# Fitting a nanobody to a DUF3768 protein

The target was a protein from Pseudomonadota bacteria containing DUF3768, a domain of unknown function, and the sequence used may represent just one domain of it. The site combined two helical stretches, a short strand and adjoining loops, with charged side chains scattered among hydrophobic ones.

Target sequence: MDTKTIRIRSLNDELRQNLAGGVAVMTPGIAAPGEEAVARIVKTIAVFDDFCNANDPHEEHDFGSFEAEGHTIFFKIDLYKKPNVKDANGEPVVTRGLTIMLANEY

Starting nanobody, 116 residues: QVQLVESGGGLVRTGGSLRLSCAASGSSSRLFIVKWYRQAPGLQREWIATIFSDGFQRYASSVEGRFTGSRENEETVYLYLNNLEPEDTAVYYCEVLVFPPFTYYWGQGTQVTVSS

The predicted pose of the binder on its target:
Amino acid sequence: MDTKTIRIRSLNDELRQNLAGGVAVMTPGIAAPGEEAVARIVKTIAVFDDFCNANDPHEEHDFGSFEAEGHTIFFKIDLYKKPNVKDANGEPVVTRGLTIMLANEY
Amino acid sequence: QVQLVESGGGLVRTGGSLRLSCAASGSSSRLFIVKWYRQAPGLQREWIATIFSDGFQRYASSVEGRFTGSRENEETVYLYLNNLEPEDTAVYYCEVLVFPPFTYYWGQGTQVTVSS
């Protein structure tokens, strides 16, 4: 595994485990059962460790799937450009986003 | 609609303790997930703690064992800062995911200064 992949994995893991270095967003299907169900889902994602070659072929830890709350739940991490926000060089600011969704919302 | 206020900062000697507060005001909104950050002069903002709604907590290694979060109620979270050192001097911020709806808010920060 090369140094770029190690860095990407580390940033993805930091966001997933600690909600640090980015934002978490949830689909309507995730939010609908209410606060307690969402709390259990978020905790399950924070401690998720079921990455393998079949589900994580690039070793970046940017996608996962698990059963919870009567549903198959996916999470994925992508980079997004923040609208109307620029860095010191005038380039769009990029944020890491953790999206939590039902499998049928993917 | 939701206003976040950090408070509890101040001047304290090395080895001292403070309790920071992150409080929401606004009609029906509740603190779902609370993240704490700090920014020391000349440095980038550093994540230090995440307090989940079910009491699960995560900490940066720089503060683990010394800082402890607690949820007072649905609108207020505390961060207890113990065994403070001069390197802990910073403005401390909370970033909150509020439910309902799932929306992020930032406070304006509270200054912590640790003297020798």

Numbering runs sequentially along each chain, not by an antibody scheme. Every structure and every effect on binding described here came from computation, not from experiment.

In the starting model, the nanobody's CDR1 loop reached target Leu19 and the helix carrying Glu35. CDR2 spanned target Asn18 to Lys43, while CDR3 lay along the strand from Val23 to Met26. Each round tested one or more binder substitutions against the parent sequence, meaning the best design up to that point.

## The polar side chains of CDR1 and CDR2

Round 1 combined Arg30 to Ser, Thr50 to Ser and Arg58 to Val. Arg30 had formed a salt bridge with target Glu35, while Thr50 and Arg58 hydrogen bonded to the backbone and side of target Asn18. The calculation strongly disfavored the trio and found no reliable binding pose. Disturbing several polar anchors at once was probably too costly, though no single substitution could be blamed.

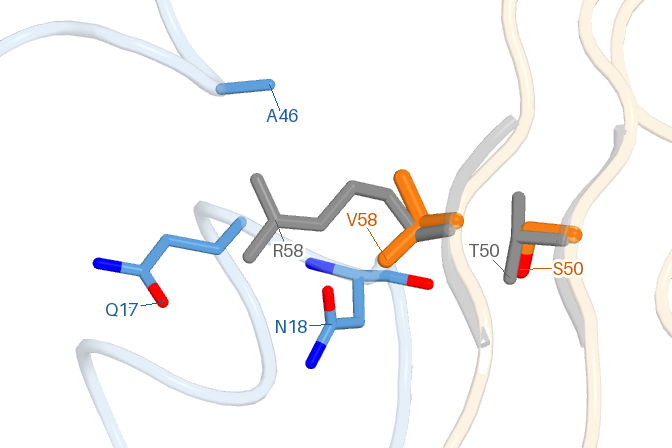
Binder Arg58 to Val and Thr50 to Ser, overlaid on the parent's pose near target Gln17, Asn18 and Ala46, with old side chains gray, new ones orange and target residues blue. Each close-up shows one of several predicted models, with close polar atoms joined by dashes; a bond that most other predictions lack is treated as absent in the text.

Round 2 changed Ser53, which only grazed target Glu35 and Ala39, to Arg. This was favored by the calculation and became the parent sequence. Arg53 formed salt bridges with target Glu35 and Glu36 and rested against Ala39. Its long, positively charged side chain likely suited the acidic pair well enough to offset binder Glu74 coming close to the like-charged target Glu35.

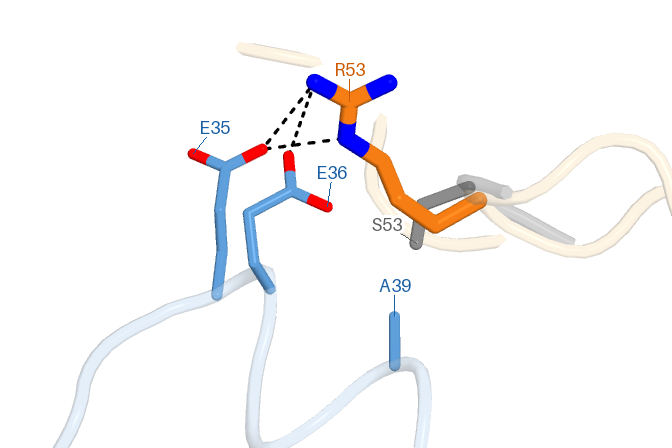
Binder Ser53 to Arg, with target Glu35, Glu36 and Ala39.

## CDR3 and the target's strand

In round 3, Leu97, in faint contact with target Met26, became Phe. The substitution was heavily disfavored, and the complex could no longer be modelled with confidence. A rigid ring may have been too bulky for the space at the base of CDR3.

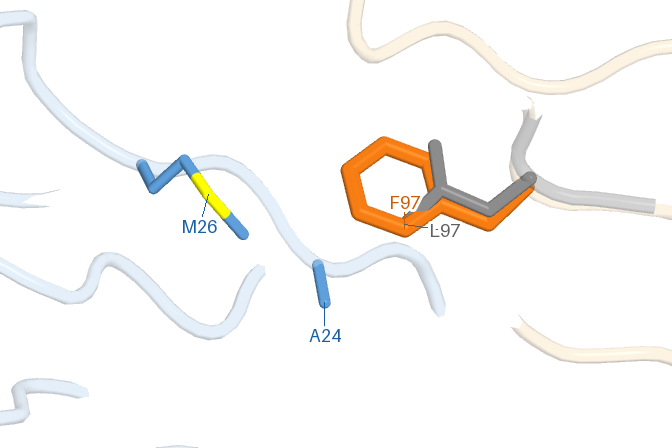
Binder Leu97 to Phe, with target Ala24 and Met26.

Round 4 took the neighboring Val98, which had no lasting contact with the target, to Tyr. The calculation favored it, and it joined Arg53 in the parent sequence. Tyr98 made no lasting contact either, but binder Phe99 now packed against target Met26, Ala31 and Val38, and binder Glu74 no longer crowded target Glu35. In exchange, binder Lys35 lost a hydrogen bond to the backbone of target Gly22, and binder Phe102 left target Ala31. The benefit was probably indirect, through the way CDR3 sat.

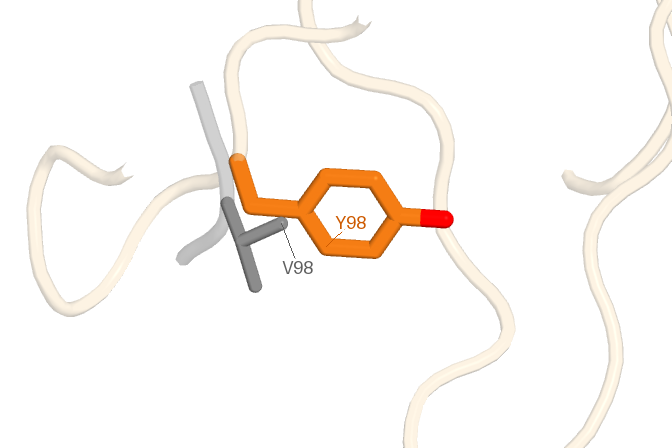
Binder Val98 to Tyr, with no target residue close enough to be drawn.

Round 5 tried Tyr104 to Met, at a residue that hydrogen bonded to the backbone of target Ala24. The change was disfavored by the calculation. Met104 merely brushed target Val23, and binder Phe99 slipped off target Ala31. Methionine has no hydroxyl, and in this background nothing seemed to make up for the missing bond.

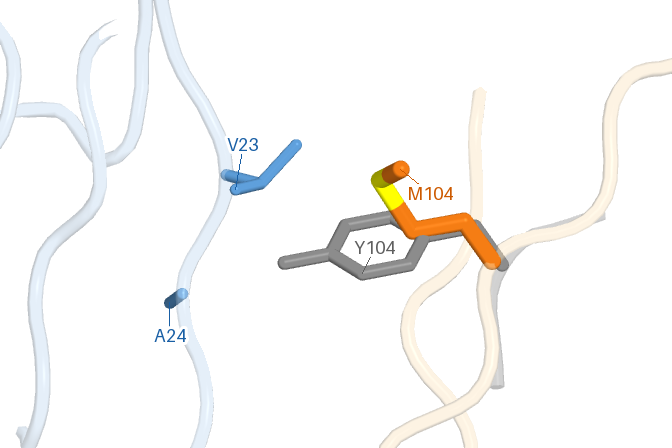
Binder Tyr104 to Met, with target Val23 and Ala24.

## Along the target's helices

Round 6 brought together Phe56 to Ala, Arg58 to Lys and Tyr104 to Asn. Phe56 had lain against target Lys43 and Val47, Arg58 hydrogen bonded to target Gln17 and Asn18, and Tyr104 held the target's Ala24 backbone. The set was strongly disfavored, with no trustworthy pose. Each replacement was smaller than the original, so several contacts may have weakened together.

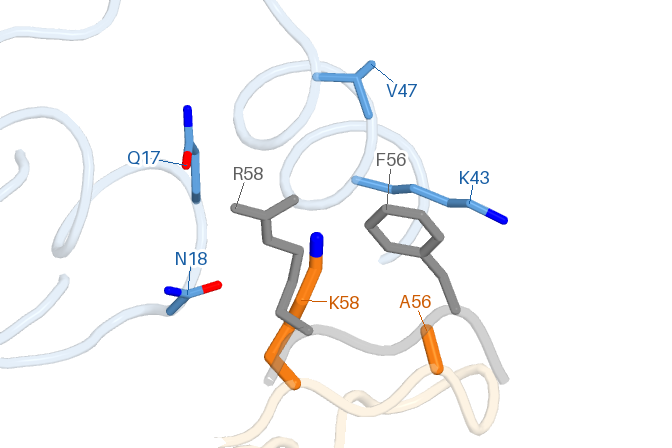
Binder Arg58 to Lys and Phe56 to Ala, with target Gln17, Asn18, Lys43 and Val47.

Phe99 to Trp was the substitution in round 7. The phenylalanine had nestled among target Met26, Ala31, Gly34, Glu35 and Val38. The calculation disfavored the larger ring. Trp99 touched the same residues, so the contacts did not explain the result, although a poorer fit of shape was possible.

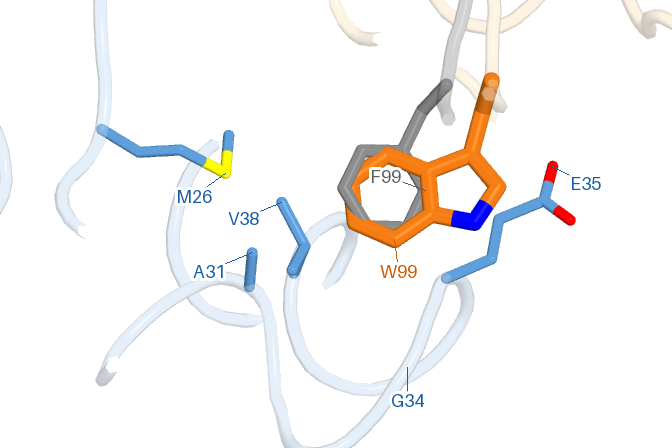
Binder Phe99 to Trp, with target Met26, Ala31, Gly34, Glu35 and Val38.

Round 8 changed Arg30, the CDR1 salt bridge partner of target Glu35, to Gly. This was disfavored by a wide margin. Gly30 kept no steady hold on the target. Losing the charge pair was the likely cause, even with Arg53 available nearby, and glycine may also have loosened the loop.

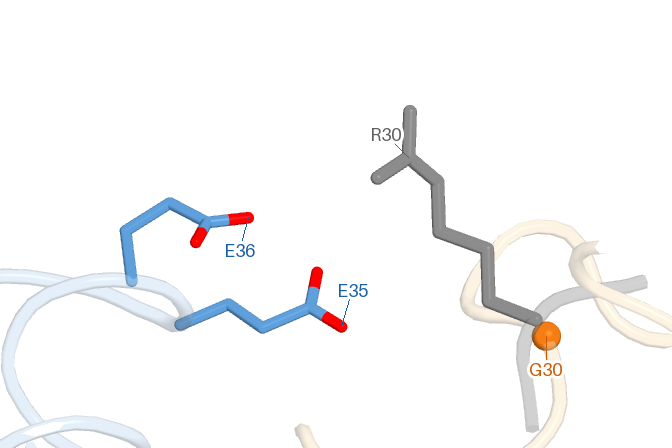
Binder Arg30 to Gly, with target Glu35 and Glu36.

In round 9, Arg58 became Tyr. The arginine had hydrogen bonded to target Gln17 and Asn18 and also leaned on Gln17. The calculation came down heavily against the substitution and could not place the nanobody with confidence. Arginine offers several hydrogen bond donors on a flexible arm, an arrangement that a stiff ring with one hydroxyl probably could not reproduce.

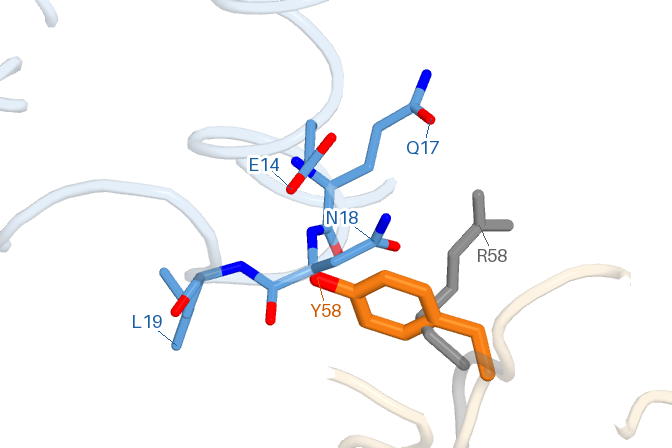
Binder Arg58 to Tyr, overlaid on the parent's pose, with target Glu14, Gln17, Asn18 and Leu19.

Round 10 made the substitutions Phe32 to Tyr, Lys35 to Trp and Phe52 to Leu. Phe32 had covered target Glu35, Val38 and Ala39. Lys35 lay against target Leu19 and hydrogen bonded to its backbone, and Phe52 met target Leu19, Val42 and Ala46. The combination was strongly disfavored, and its pose was uncertain. Reshaping so much of the central packing may have spoiled the fit, but the individual effects were inseparable.

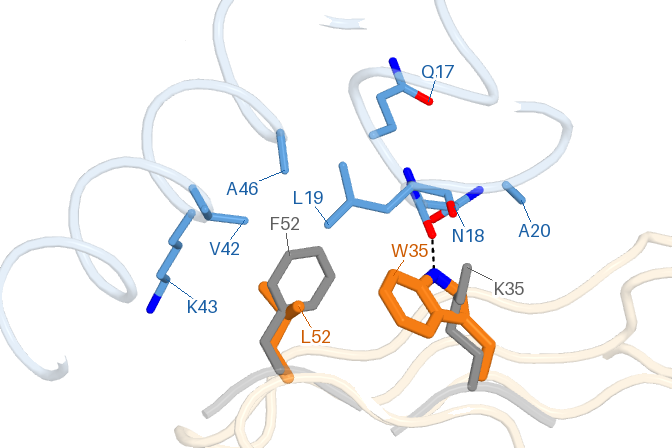
Binder Phe52 to Leu and Lys35 to Trp, with target Gln17 through Ala20, Val42, Lys43 and Ala46.

Round 11 turned Asp54, which formed a salt bridge with target Lys43, into Gly. The calculation sharply disfavored this, yielding no dependable pose. Unlike the area around Glu35, this end of the target's helix presented a positive charge, and glycine presumably left it unmatched. Added flexibility in CDR2 could also have contributed.

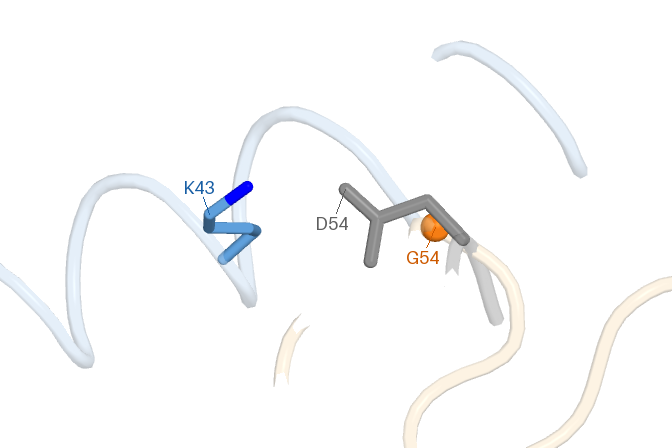
Binder Asp54 to Gly, overlaid on the parent's pose, with target Lys43.

Round 12 tested Phe56 to Ser, at the ring resting on target Lys43 and Val47. It was strongly disfavored. Ser56 hydrogen bonded to Lys43 but did not reach Val47. Among other shifts, binder Phe52 lost target Ala46 and binder Arg58 lost target Gln17, while binder Lys35 regained its bond to target Gly22 and binder Glu74 again approached target Glu35. An exposed hydrogen bond was apparently a poor trade for a ring covering the valine and the lysine's hydrocarbon stem.

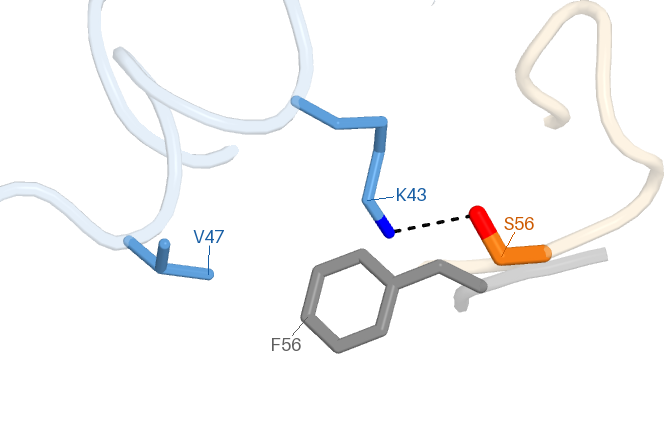
Binder Phe56 to Ser, with target Lys43 and Val47.

## The aromatic side chains around target Met26 and Val38

Round 13 grouped Phe32 to Trp, Phe99 to Ala and Tyr104 to Phe. The two phenylalanines had shared target Glu35 and Val38, among other contacts, and Tyr104 bonded to the target's Ala24 backbone. The calculation disfavored the group severely and gave no convincing pose. Enlarging one ring, removing another and deleting a hydroxyl could each have played a part.

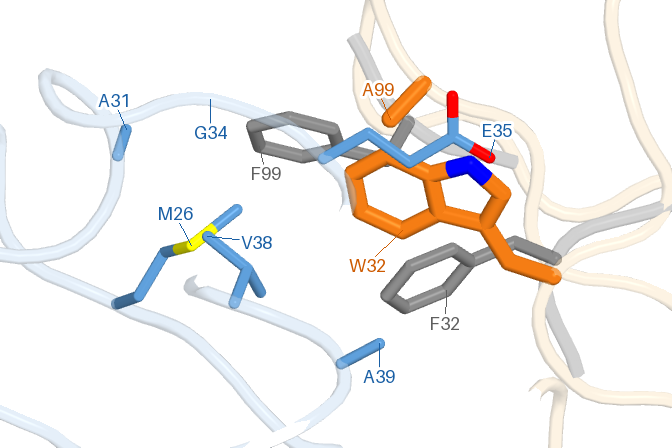
Binder Phe32 to Trp and Phe99 to Ala, overlaid on the parent's pose, with target Met26, Ala31, Gly34, Glu35, Val38 and Ala39.

Round 14 changed Phe102, which lay across target Ala24, Val25 and Met26, to Tyr. The added hydroxyl was strongly disfavored. Tyr102 had no stable contact with the target. Binder Phe99 moved from target Ala31 and Gly34 toward Ala24, binder Pro100 met target Ala31, and binder Arg53 lost its salt bridge to target Glu35. The nonpolar patch likely had no place for a hydroxyl, forcing CDR3 to rearrange.

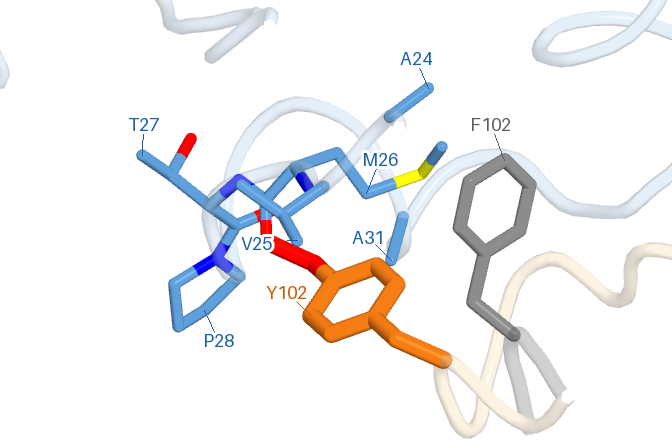
Binder Phe102 to Tyr, with target Ala24 through Pro28 and Ala31.

In round 15 came Phe99 to Tyr, at the ring lodged between target Met26 and the helix bearing Ala31, Glu35 and Val38. The calculation disfavored it. Tyr99 packed only against target Glu35. Binder Phe102 exchanged target Ala24 and Val25 for Ala31, and binder Lys35 picked up the target's Gly22 backbone. Together with the tryptophan result, this suggested a hollow suited to a compact, wholly nonpolar ring.

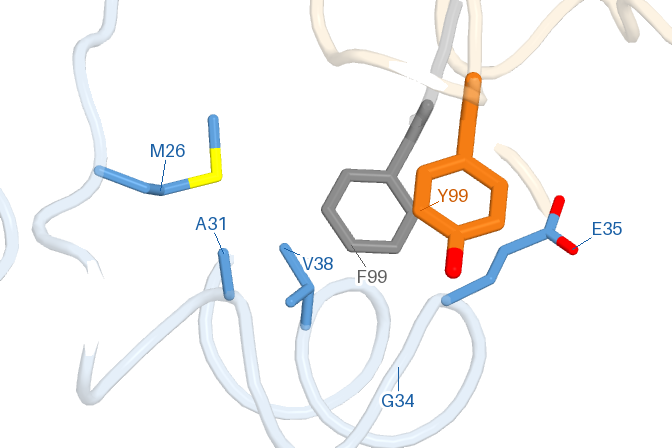
Binder Phe99 to Tyr, with target Met26, Ala31, Gly34, Glu35 and Val38.

## Target Leu19, the acidic pair and the strand edge

Round 16 consisted of Ile33 to Arg, Thr50 to Glu and Arg53 to Phe. Ile33 had touched target Leu19, Thr50 bonded to the backbone of target Asn18, and Arg53 paired with target Glu35 and Glu36. These changes were heavily disfavored, and no credible pose emerged. Putting charges into close-packed positions while removing one from the acidic pair plausibly mismatched the surface, though none was isolated here.

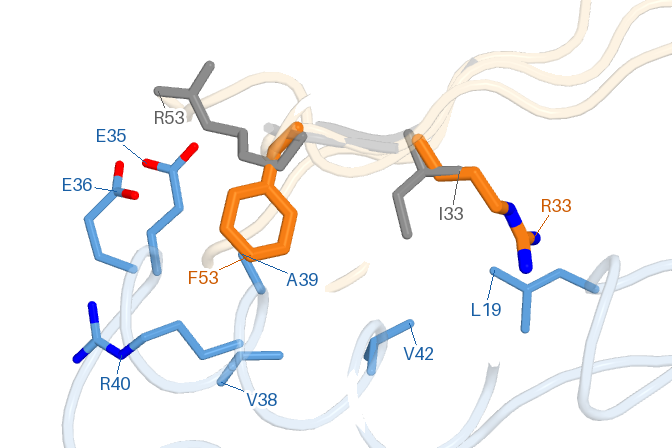
Binder Arg53 to Phe and Ile33 to Arg, overlaid on the parent's pose, with target Leu19, Glu35, Glu36, Val38, Ala39, Arg40 and Val42.

Round 17 combined Arg30 to Lys, Ile33 to Val and Tyr104 to Met, whose original partners were target Glu35, Leu19 and the Ala24 backbone, respectively. The calculation strongly disfavored the result. Yet Lys30 kept the salt bridge and Val33 still met target Leu19. Met104 settled on target Val23 without the hydrogen bond, and binder Arg58 stopped packing against target Gln17. These modest differences did not readily explain so large a drop.

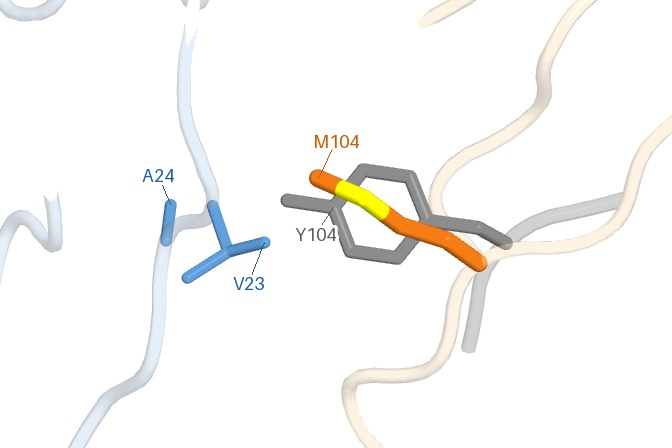
Binder Tyr104 to Met, with target Val23 and Ala24.

Round 18 changed Arg53 to Tyr, at the residue that bridged target Glu35 and Glu36 and rested on Ala39. This was disfavored by the calculation. Tyr53 packed against all three and hydrogen bonded to Glu35, but it formed no salt bridges. The positive charge therefore seemed to matter beyond simply filling the space.

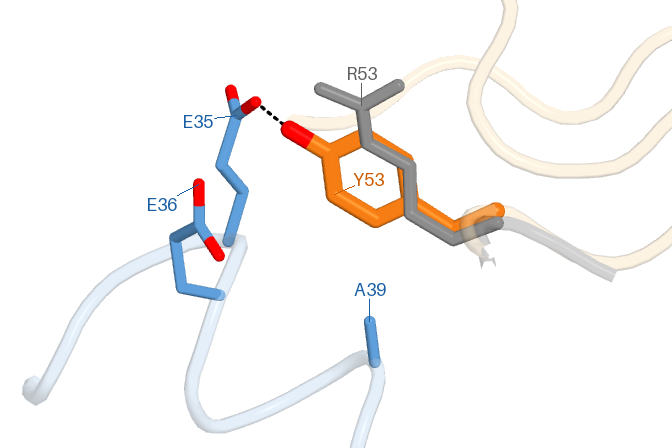
Binder Arg53 to Tyr, with target Glu35, Glu36 and Ala39.

Round 19 joined Pro100 to Glu, Thr103 to Arg and Tyr104 to Met. Neither Pro100 nor Thr103 had a persistent target contact, while Tyr104 bonded to the target's Ala24 backbone. The calculation favored this combination, which became the parent sequence. Met104 packed on target Val23, and Glu100 and Arg103 made no steady contacts. Binder Ile33 gained target Val42, while binder Phe52 lost target Leu19 and binder Phe99 lost target Ala31. Since Met104 alone had been disfavored, one or both of its companions probably compensated, perhaps by reshaping CDR3, but the contacts did not show how.

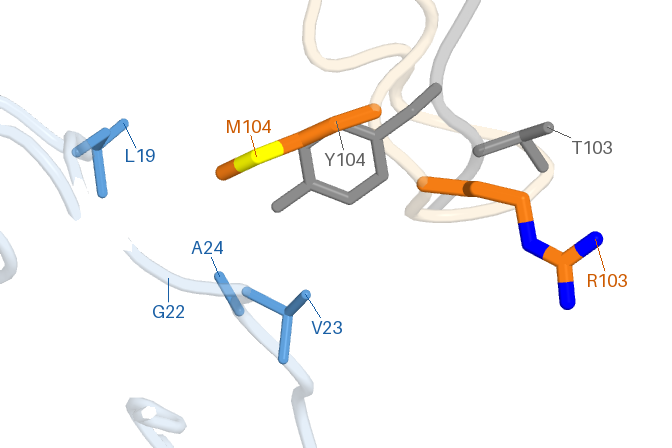
Binder Tyr104 to Met and Thr103 to Arg, with target Leu19, Gly22, Val23 and Ala24.

## The interface as a whole

The best design carried Ser53 to Arg, Val98 to Tyr, Pro100 to Glu, Thr103 to Arg and Tyr104 to Met. The calculation strongly favored it over the starting nanobody and modelled its interface with confidence.

Final sequence: QVQLVESGGGLVRTGGSLRLSCAASGSSSRLFIVKWYRQAPGLQREWIATIFRDGFQRYASSVEGRFTGSRENEETVYLYLNNLEPEDTAVYYCEVLYFEPFRMYWGQGTQVTVSS

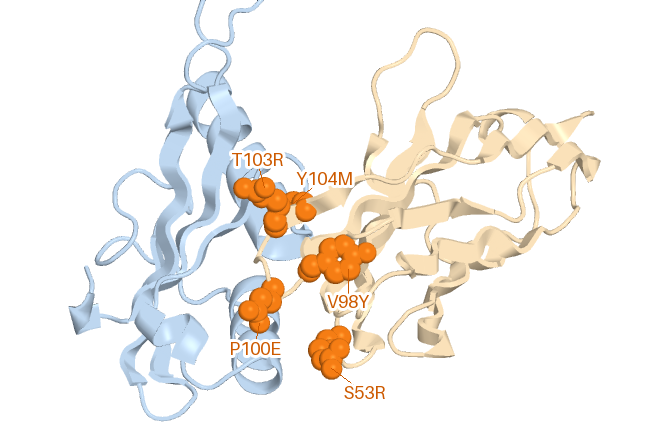
The whole final complex, with the target pale blue, the binder pale orange and side chains that differ from the start as orange spheres.

The predictions favored a binder that matched the charges along the target's helix: Arg30 and Arg53 facing target Glu35 and Glu36, and Asp54 facing target Lys43. Beside target Gln17 and Asn18, they favored the hydrogen bonding reach of Arg58.

For packing, they favored phenylalanine at binder positions 56, 99 and 102, covering target Lys43 and Val47, the hollow between Met26 and Val38, and the strand, respectively. Binder Phe32, Ile33, Lys35, Thr50 and Phe52 filled out the center, although they were only changed in groups. Tyr98 seemed to help without touching the target, and Met104 was favored only alongside Glu100 and Arg103.

The changes to avoid, by these predictions, were neutralizing the binder's salt bridge partners, replacing Arg58, shrinking Phe56, enlarging Leu97 or Phe99, and adding a hydroxyl to Phe99 or Phe102.